The target is an isochorismatase-like domain-containing protein, with the sequence: MKKQALVIIDIQNDITKNYKEIIGNINKAIAWAVGSNIHVIYIKHNNLSAGTRTFKPGTPGTELVSDMDIVSRNIFTKSKGNALTSEAFADFIKKNEICEFFIAGADAIACVKSTCYNMAKSGYTVHVLSDCITSYDKRKIDEMLQYYESKGCSVEKLSEIIGSTINPEC

The starting binder is a nanobody, numbered sequentially along its chain: EVQLVESGGGLVQPGRSLTLSCAASGFTISDRLAGWYRQAPGKQRELVAAIRSEDILYADSVKGRFTISRDNAKNSIYLQMNSLRPEDTALYYCAALDKEEPGFYWGQGTQVTVSS

Structure prediction before any mutation:
């Protein structure tokens, strides 16, 4: 039935400064996705590396931020930058025959970058929602938007998507 | 028991106005994402307007013509639809975030038909 997904990457309590400004836009993307019969998927990063203090499994830091609306149970964990390395997420994609992704979250130069690249390389249609992603380093965002396009992704603002017809068939 | 009940739909001529109402019971609508969605025959459901705290979002096709609002005392949201057009013909649904379990509550819908 649903073959498209909004994927919200790493919007968790251990997000340091500068990520909060996109949460309002992400909530708008969620409202849109619900109306468009699109899966809403939350990716949680779990940092398994010794000697680090952020995103540690079982801590409040790994929880999704409370200001973000949770509209589905599709919450999948990963420990690497590329979200497709999450077996549960990969199984969900296969089971639902998902072929088209709308990407939100952070960081534009890290997990978003790796996930978008690998999705495009794997043959998925990828839309990066430019007002729903951010970086710790804001100056790198324009460069990353060009990078995503160079890898076969579309880059669009949420306002450009809301009026679009979603083809349920892929 | 949780309910969303829409009202105010009907048949109107192009250029006229309607107000849709959505009354919520069993939960507080003002502390969460809530909104109006519509589905025309043979088309996918689409967002019309959503409200969350102070943030409001409109579909481009209705911006400037439709206004979403809420009344906390009546636990209700409204959709003021001005300058109605035939393409606004659809079944209009009220929806609100379910804060107990991930998902949305949905009303059964109210029909709006814009025709000469």
């Amino acid at each position: 039935m649903k073959k498209q997904a909004l994927v919200i990457i790493d919007i968790q309590n251990d997000i340091t400064k500068n990520y909060k400004e996109i949460i309002g836009n992400i909530n708008k993307a969620i409202a849109w996705a619900v109306g468009s019969n699109i899966h809403v998927i939350y990716i949680k990063h779990n940092n398994l590396s010794a000697g680090t203090r952020t995103f540690k499994p079982g801590t409040p830091g790994t929880e999704l931020v409370s200001d973000m609306d949770i509209v589905s149970r599709n919450i999948f964990t990963k420990s690497k930058g590329n979200a497709l390395t999450s077996e549960a997420f990969a199984d969900f994609i296969k089971k639902n025959e998902i072929c088209e992704f709308f990407i939100a979250g952070a960081d534009a130069i890290a997990c978003v970058k790796s996930t978008c690249y690998n999705m495009a390389k794997s043959g998925y249609t990828v839309h990066v929602l430019s007002d729903c992603i951010t970086s710790y380093d804001k100056r790198k965002i324009d460069e990353m938007l060009q990078y995503y396009e160079s890898k076969g992704c579309s880059v669009e603002k949420l306002s450009e998507i809301i009026g679009s017809t979603i083809n349920p068939e892929c | 028991e949780v309910q969303l009940v829409e009202s105010g739909g009907g048949l109107v001529q192009p250029g006229r106005s309607l107000t849709l109402s959505c009354a919520a019971s069993g939960f507080t609508i003002s502390d969460r994402l809530a909104g109006w969605y519509r589905q025309a025959p043979g088309k996918q459901r689409e967002l019309v307007a959503a409200i969350r705290s102070e943030d409001i979002l409109y579909a481009d096709s209705v911006k400037g013509r439709f206004t979403i609002s809420r009344d906390n005392a009546k636990n209700s949201i409204y959709l003021q639809m001005n300058s109605l057009r035939p393409e606004d013909t659809a079944l209009y649904y009220c929806a609100a975030l379910d804060k107990e379990e991930p998902g949305f509550y949905w009303g059964q819908g109210t029909q709006v038909t814009v025709s000469s």

All structures and outcomes described here are computed, and none rests on a measurement.

The first variant carries P102T in CDR3, and its predicted affinity falls far below that of the starting design, which serves as the initial template. Proline rests against target I70, S72 and R73, whereas threonine reaches only I70 and S72. Binder Y37 also loses contact with target V34, so the penalty may reflect a looser fit beyond the loop itself.

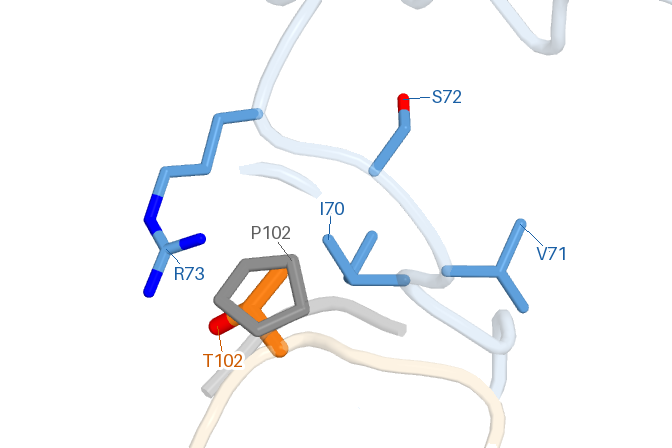
P102T is shown with the old side chain in gray, the new one in orange and target I70, V71, S72 and R73 in blue. Throughout, dashed lines are the polar contacts of just the one model drawn; only those that persist from model to model count as bonds in the text.

Modeling suggests that R52Y, in CDR2, greatly loosens binding relative to the template. The arginine lies against target N27 and D69, forms a salt bridge with D69 and hydrogen-bonds to the backbone of D67. The tyrosine variant cannot be placed reliably, but a neutral, rigid ring is plausibly a poor replacement for a flexible cation at this acidic loop.

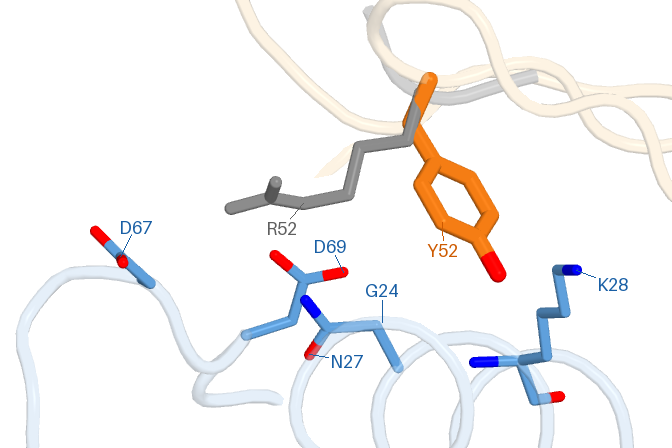
R52Y is shown with target G24, N27, K28, D67 and D69.

What P102R produces is tighter predicted binding. Arginine preserves the contacts with target I70, S72 and R73 and adds a main-chain hydrogen bond to the backbone of S72. Unlike proline, it has an amide hydrogen to donate. So does threonine, however, which suggests that the long side chain also helps to seat the loop. This variant becomes the template.

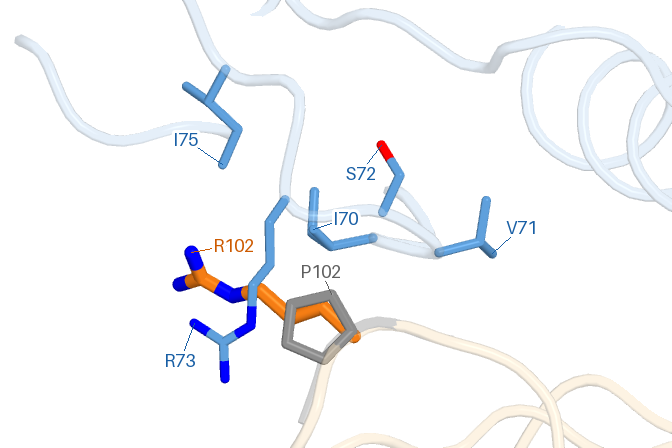
P102R is shown with target I70, V71, S72, R73 and I75.

Much weaker binding is computed for F104D, in CDR3. The phenylalanine covers target V34 and V71, bridging nonpolar side chains from a helix and a loop. With aspartate, no dependable arrangement of the complex emerges. The likely cause is that a small carboxylate gives up this hydrophobic contact and is costly to bury against valines.

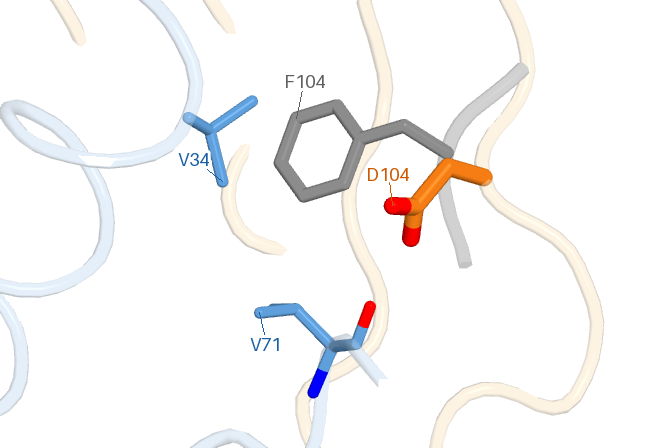
F104D is shown with target V34 and V71, the variant superimposed on the earlier design's pose.

Introducing L33P into CDR1 sharply lowers the predicted affinity. Leucine sits against target A31 and D69, while proline only grazes D69, and a new salt bridge between binder D55 and target K28 does not compensate. Proline probably lacks the reach to fill this space and may also distort the backbone.

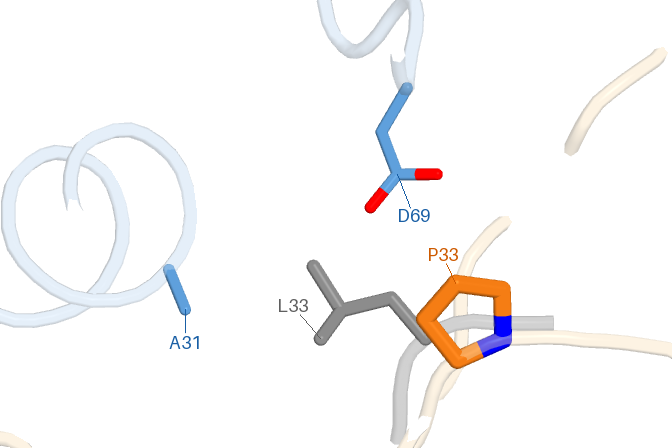
L33P is shown with target A31 and D69.

For L57F in CDR2 together with R102Y, the prediction is a steep decline from the template. F57 retains target K28 but loses I162, and Y102 stays against target I70, S72 and R73 without the backbone bond to S72. Binder L97 also parts from target D69, although framework Q44 and L47 gain contacts with target I166 and A31, respectively. The decline cannot be assigned to either substitution alone.

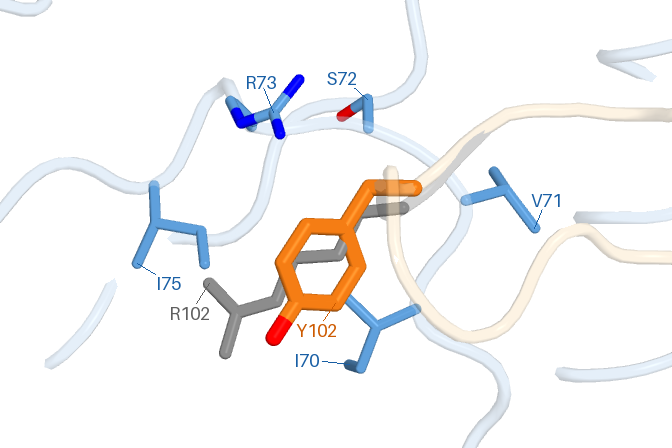
R102Y is shown with target I70, V71, S72, R73 and I75.

The model indicates that L33K loosens binding severely. Lysine might seem a suitable partner for target D69, but the leucine it replaces also touches the nonpolar target A31, and the variant yields no trustworthy binding geometry. Taken with L33P, this suggests that the position needs hydrophobic bulk more than a complementary charge.

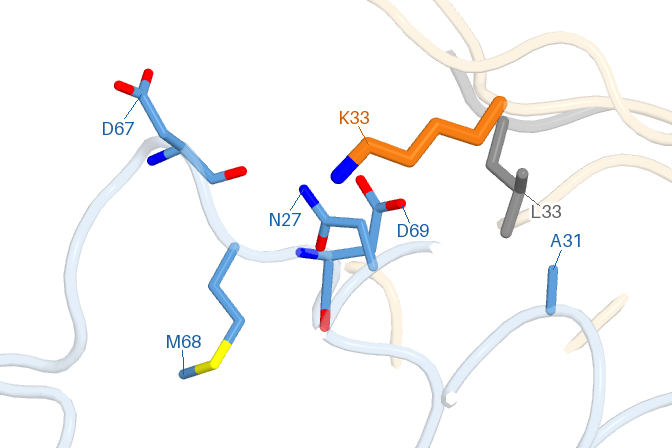
L33K is shown with target N27, A31, D67, M68 and D69, the variant superimposed on the earlier design's pose.

E100Y, in CDR3, results in weaker predicted binding. Neither glutamate nor tyrosine touches the target consistently, although binder R102 loses its contact with target R73. An indirect effect on the shape of the loop is possible, but the contacts at position 100 do not explain the result.

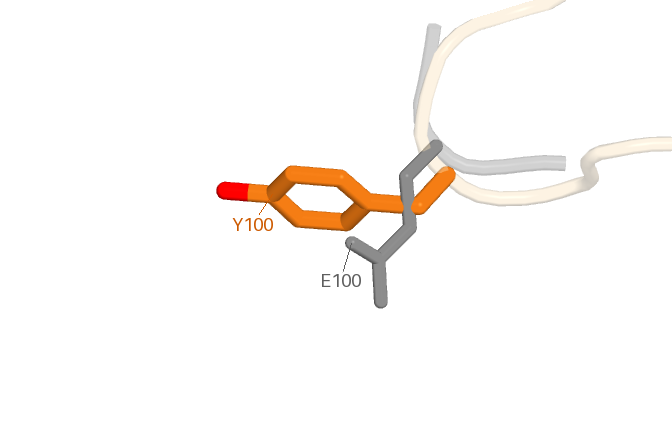
E100Y is shown with no target residue near enough to be drawn.

The calculation for L57V combined with G103P, in CDR3, gives far weaker binding. V57 only skims target K28 and I162, both contacted by leucine, and P103 loses the glycine's marginal contact with target V71. The binder shifts, breaking its hydrogen bonds from R45 to target V34 and from R102 to target S72, along with the salt bridge from E101 to target R73. Proline may strain CDR3, but this variant does not separate the two substitutions.

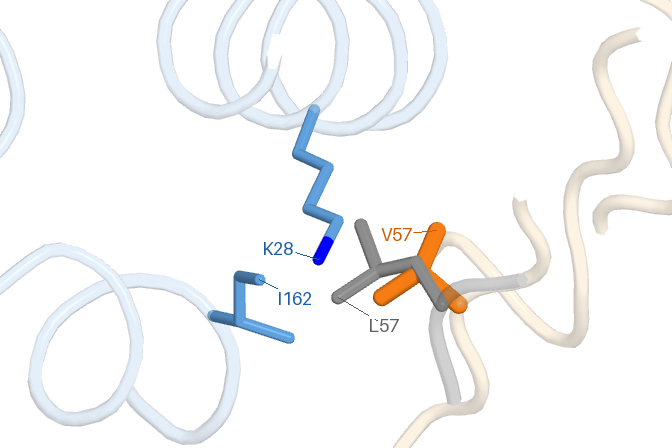
L57V is shown with target K28 and I162.

Placing R52H and R102V in the binder greatly reduces its expected affinity. Histidine hydrogen-bonds to target D69 but lacks the salt bridge and the contacts with N27 and D67. Valine lies along target I70 through R73 without the backbone bond to S72. Either loss could be responsible, and the added contact with target V71 is evidently not enough to offset them.

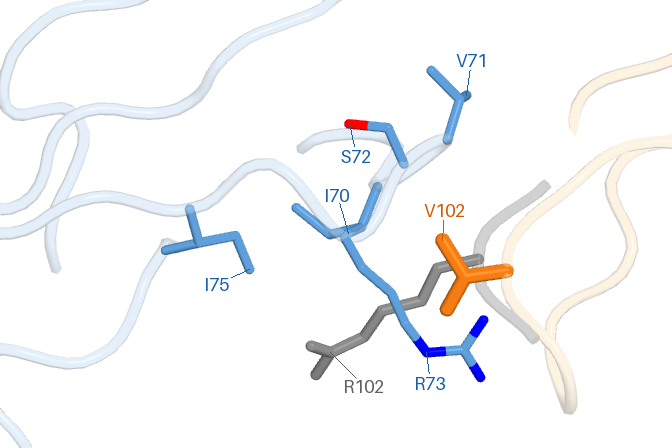
R102V is shown with target I70, V71, S72, R73 and I75.

With L97N, in CDR3, predicted affinity improves on the template. Leucine lies against target D69 and V71, whereas asparagine forms a hydrogen bond to the backbone of target I70. A small amide probably suits this spot, beside a carboxylate and an accessible main chain, better than a purely nonpolar group does. L97N joins P102R in the template.

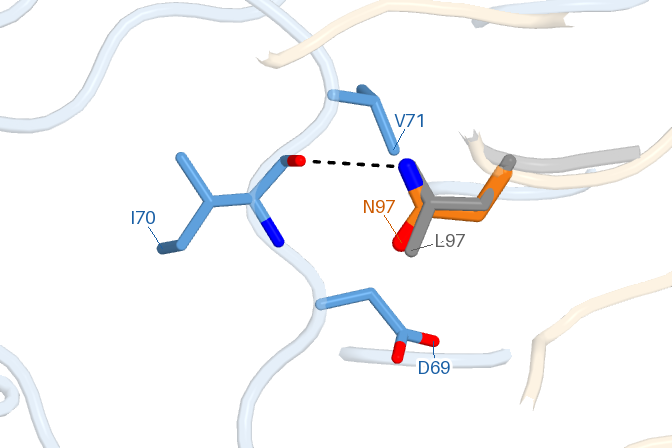
L97N is shown with target D69, I70 and V71.

The modeled complex suggests that L57V alone leaves binding essentially unchanged. Valine keeps the contact with target K28 and gives up I162, and a backbone hydrogen bond between binder E46 and target G35 disappears at little apparent cost. This tolerance points to G103P as the likelier cause of the earlier decline, although the template then was different. The variant is not carried forward.

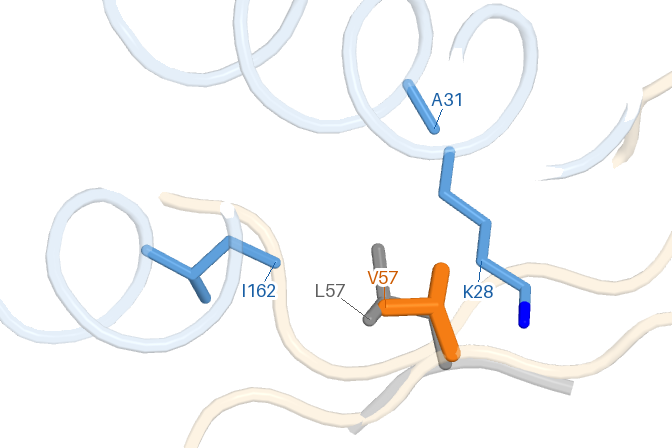
L57V is shown with target K28, A31 and I162.

Pairing R32S, in CDR1, with L57V produces tighter predicted binding. V57 again touches target K28, and S32 brushes target D69, where arginine had no stable contact. The larger change is at binder L33, which gains contacts with target N27 and I30 and a hydrogen bond from its backbone to D69. Meanwhile, framework Y37, R45 and E46 lose interactions with target V34 or G35.

Because L57V alone is neutral on the same template, R32S appears responsible, at least in the presence of V57. Removing a bulky side chain may let CDR1 settle closer to the target. Both substitutions enter the template.

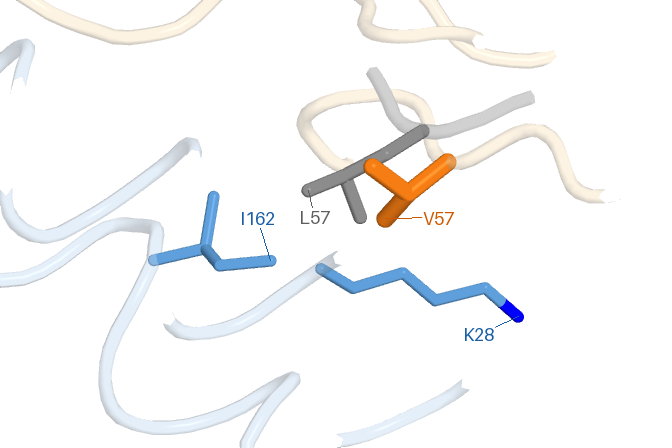
L57V is shown with target K28 and I162.

Roughly unaltered binding is computed for G103F. Glycine makes only glancing contact with target I70 and V71, and phenylalanine merely grazes V71, so the ring seems to find little surface to cover. A salt bridge forms between binder E101 and target R73 without evident benefit, and the template is retained.

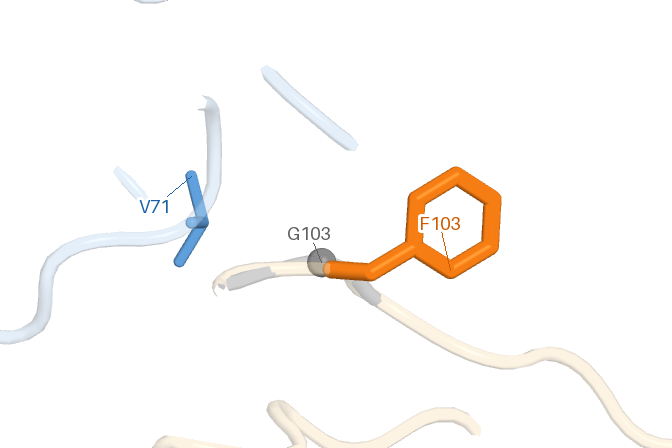
G103F is shown with target V71.

Introducing D31K and S32T into CDR1 keeps the predicted affinity about the same. K31 loses the aspartate's faint contact with target D69, while T32 turns the serine's light touch on D69 into a hydrogen bond. Binder E101 pairs with target R73, but binder L33 loses target N27. These changes may cancel or may each be minor, and neither substitution is kept.

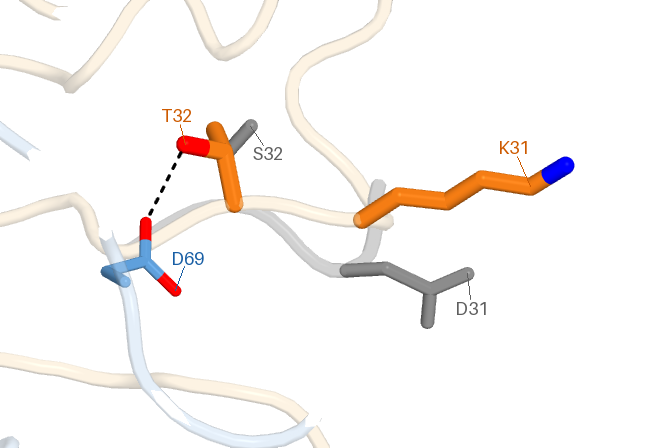
D31K and S32T are shown with target D69.

For R52V with R102L, predicted affinity declines from the template. Valine retains target N27 but loses the salt bridge to D69 and the hydrogen bonds that R52 now makes to the backbones of S66 and D67. Leucine exchanges the contact with target I70 and the bond to S72 for a marginal touch on R73. Binder L33 and L47 also lose contacts, while Y37 and D55 gain others. The share of each substitution is unresolved.

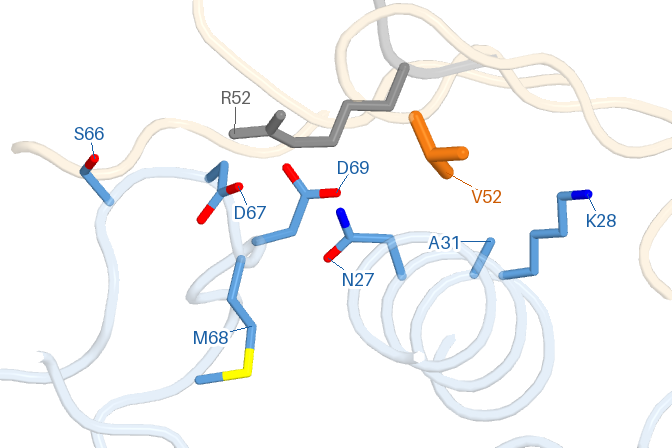
R52V is shown with target N27, K28, A31, S66, D67, M68 and D69.

According to the model, R52N loosens binding. Asparagine hydrogen-bonds to target D69 but offers no charge and does not bond to the backbone of S66 or D67. Binder L33 loses target N27 and its backbone bond to D69, and binder L47 loses target I162, while binder E101 gains its salt bridge to target R73. In line with the other replacements here, both the length and the charge of arginine appear to matter.

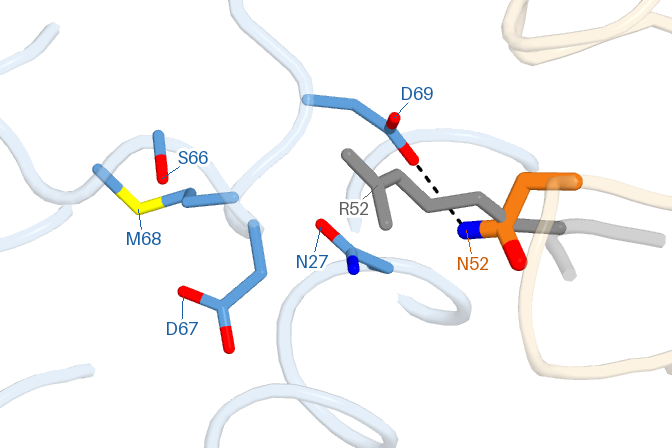
R52N is shown with target N27, S66, D67, M68 and D69.

What V57D yields is weaker predicted binding. Like valine, aspartate lies against target K28, but it forms no salt bridge despite the opposite charge. Binder L33 loses target N27 and I30 and its backbone bond to D69, and new contacts from binder Q44, R52 and E101 do not compensate. The carboxylate may pay a desolvation cost that valine and leucine avoid.

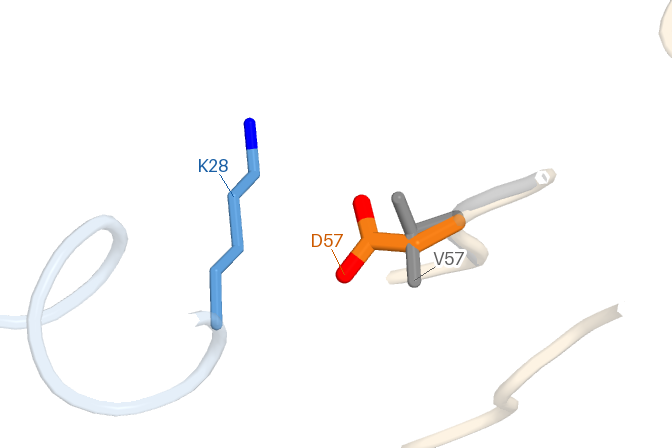
V57D is shown with target K28, the old binder superimposed on the new pose.

The best design overall carries R32S, L57V, L97N and P102R, has a confidently modeled interface and is predicted to bind far better than the starting nanobody. Its sequence is: EVQLVESGGGLVQPGRSLTLSCAASGFTISDSLAGWYRQAPGKQRELVAAIRSEDIVYADSVKGRFTISRDNAKNSIYLQMNSLRPEDTALYYCAANDKEERGFYWGQGTQVTVSS

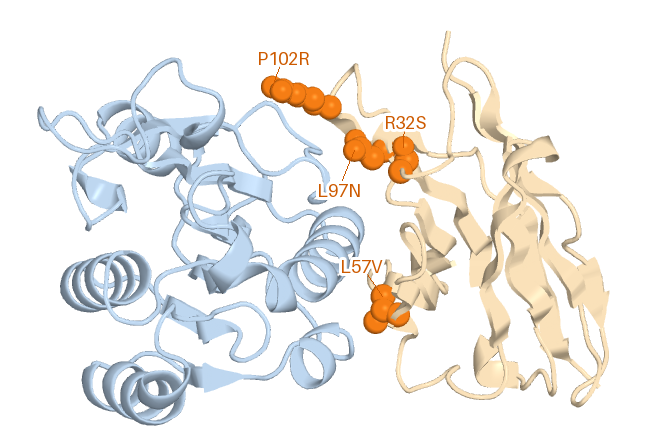
The whole final complex is shown with the target in pale blue, the binder in pale orange and the side chains that differ from the start as orange spheres.

The predictions favor a binder that meets the target loop from S66 to S72 with polar groups and the helix from N27 to G35 with largely hydrophobic ones. At the loop, binder position 52 calls for arginine, which pairs with target D69 and reaches the backbone of S66 and D67. Position 97 prefers asparagine to leucine, bonding in the final complex to target D69 and the backbone of I70. Arginine is also favored at position 102, where it is the only residue tried that supports the main-chain bond to target S72.

At the helix, the models favor leucine at position 33, against target N27, I30 and A31, and phenylalanine at 104, across target V34 and V71. A small residue at binder position 32 appears to help seat L33, and either valine or leucine serves at 57, beside target K28. Framework Y37, Q44, R45, L47 and W106 complete the interface, although their preferences are untested.

The predictions weigh against replacing R52, against proline or lysine at 33, and against aspartate at 57 or 104. They also disfavor threonine at 102, tyrosine at 100 and probably proline at 103, a position that tolerates phenylalanine. As L33K and V57D illustrate, a nearby opposite charge on the target is not in itself a reason to give up a hydrophobic contact.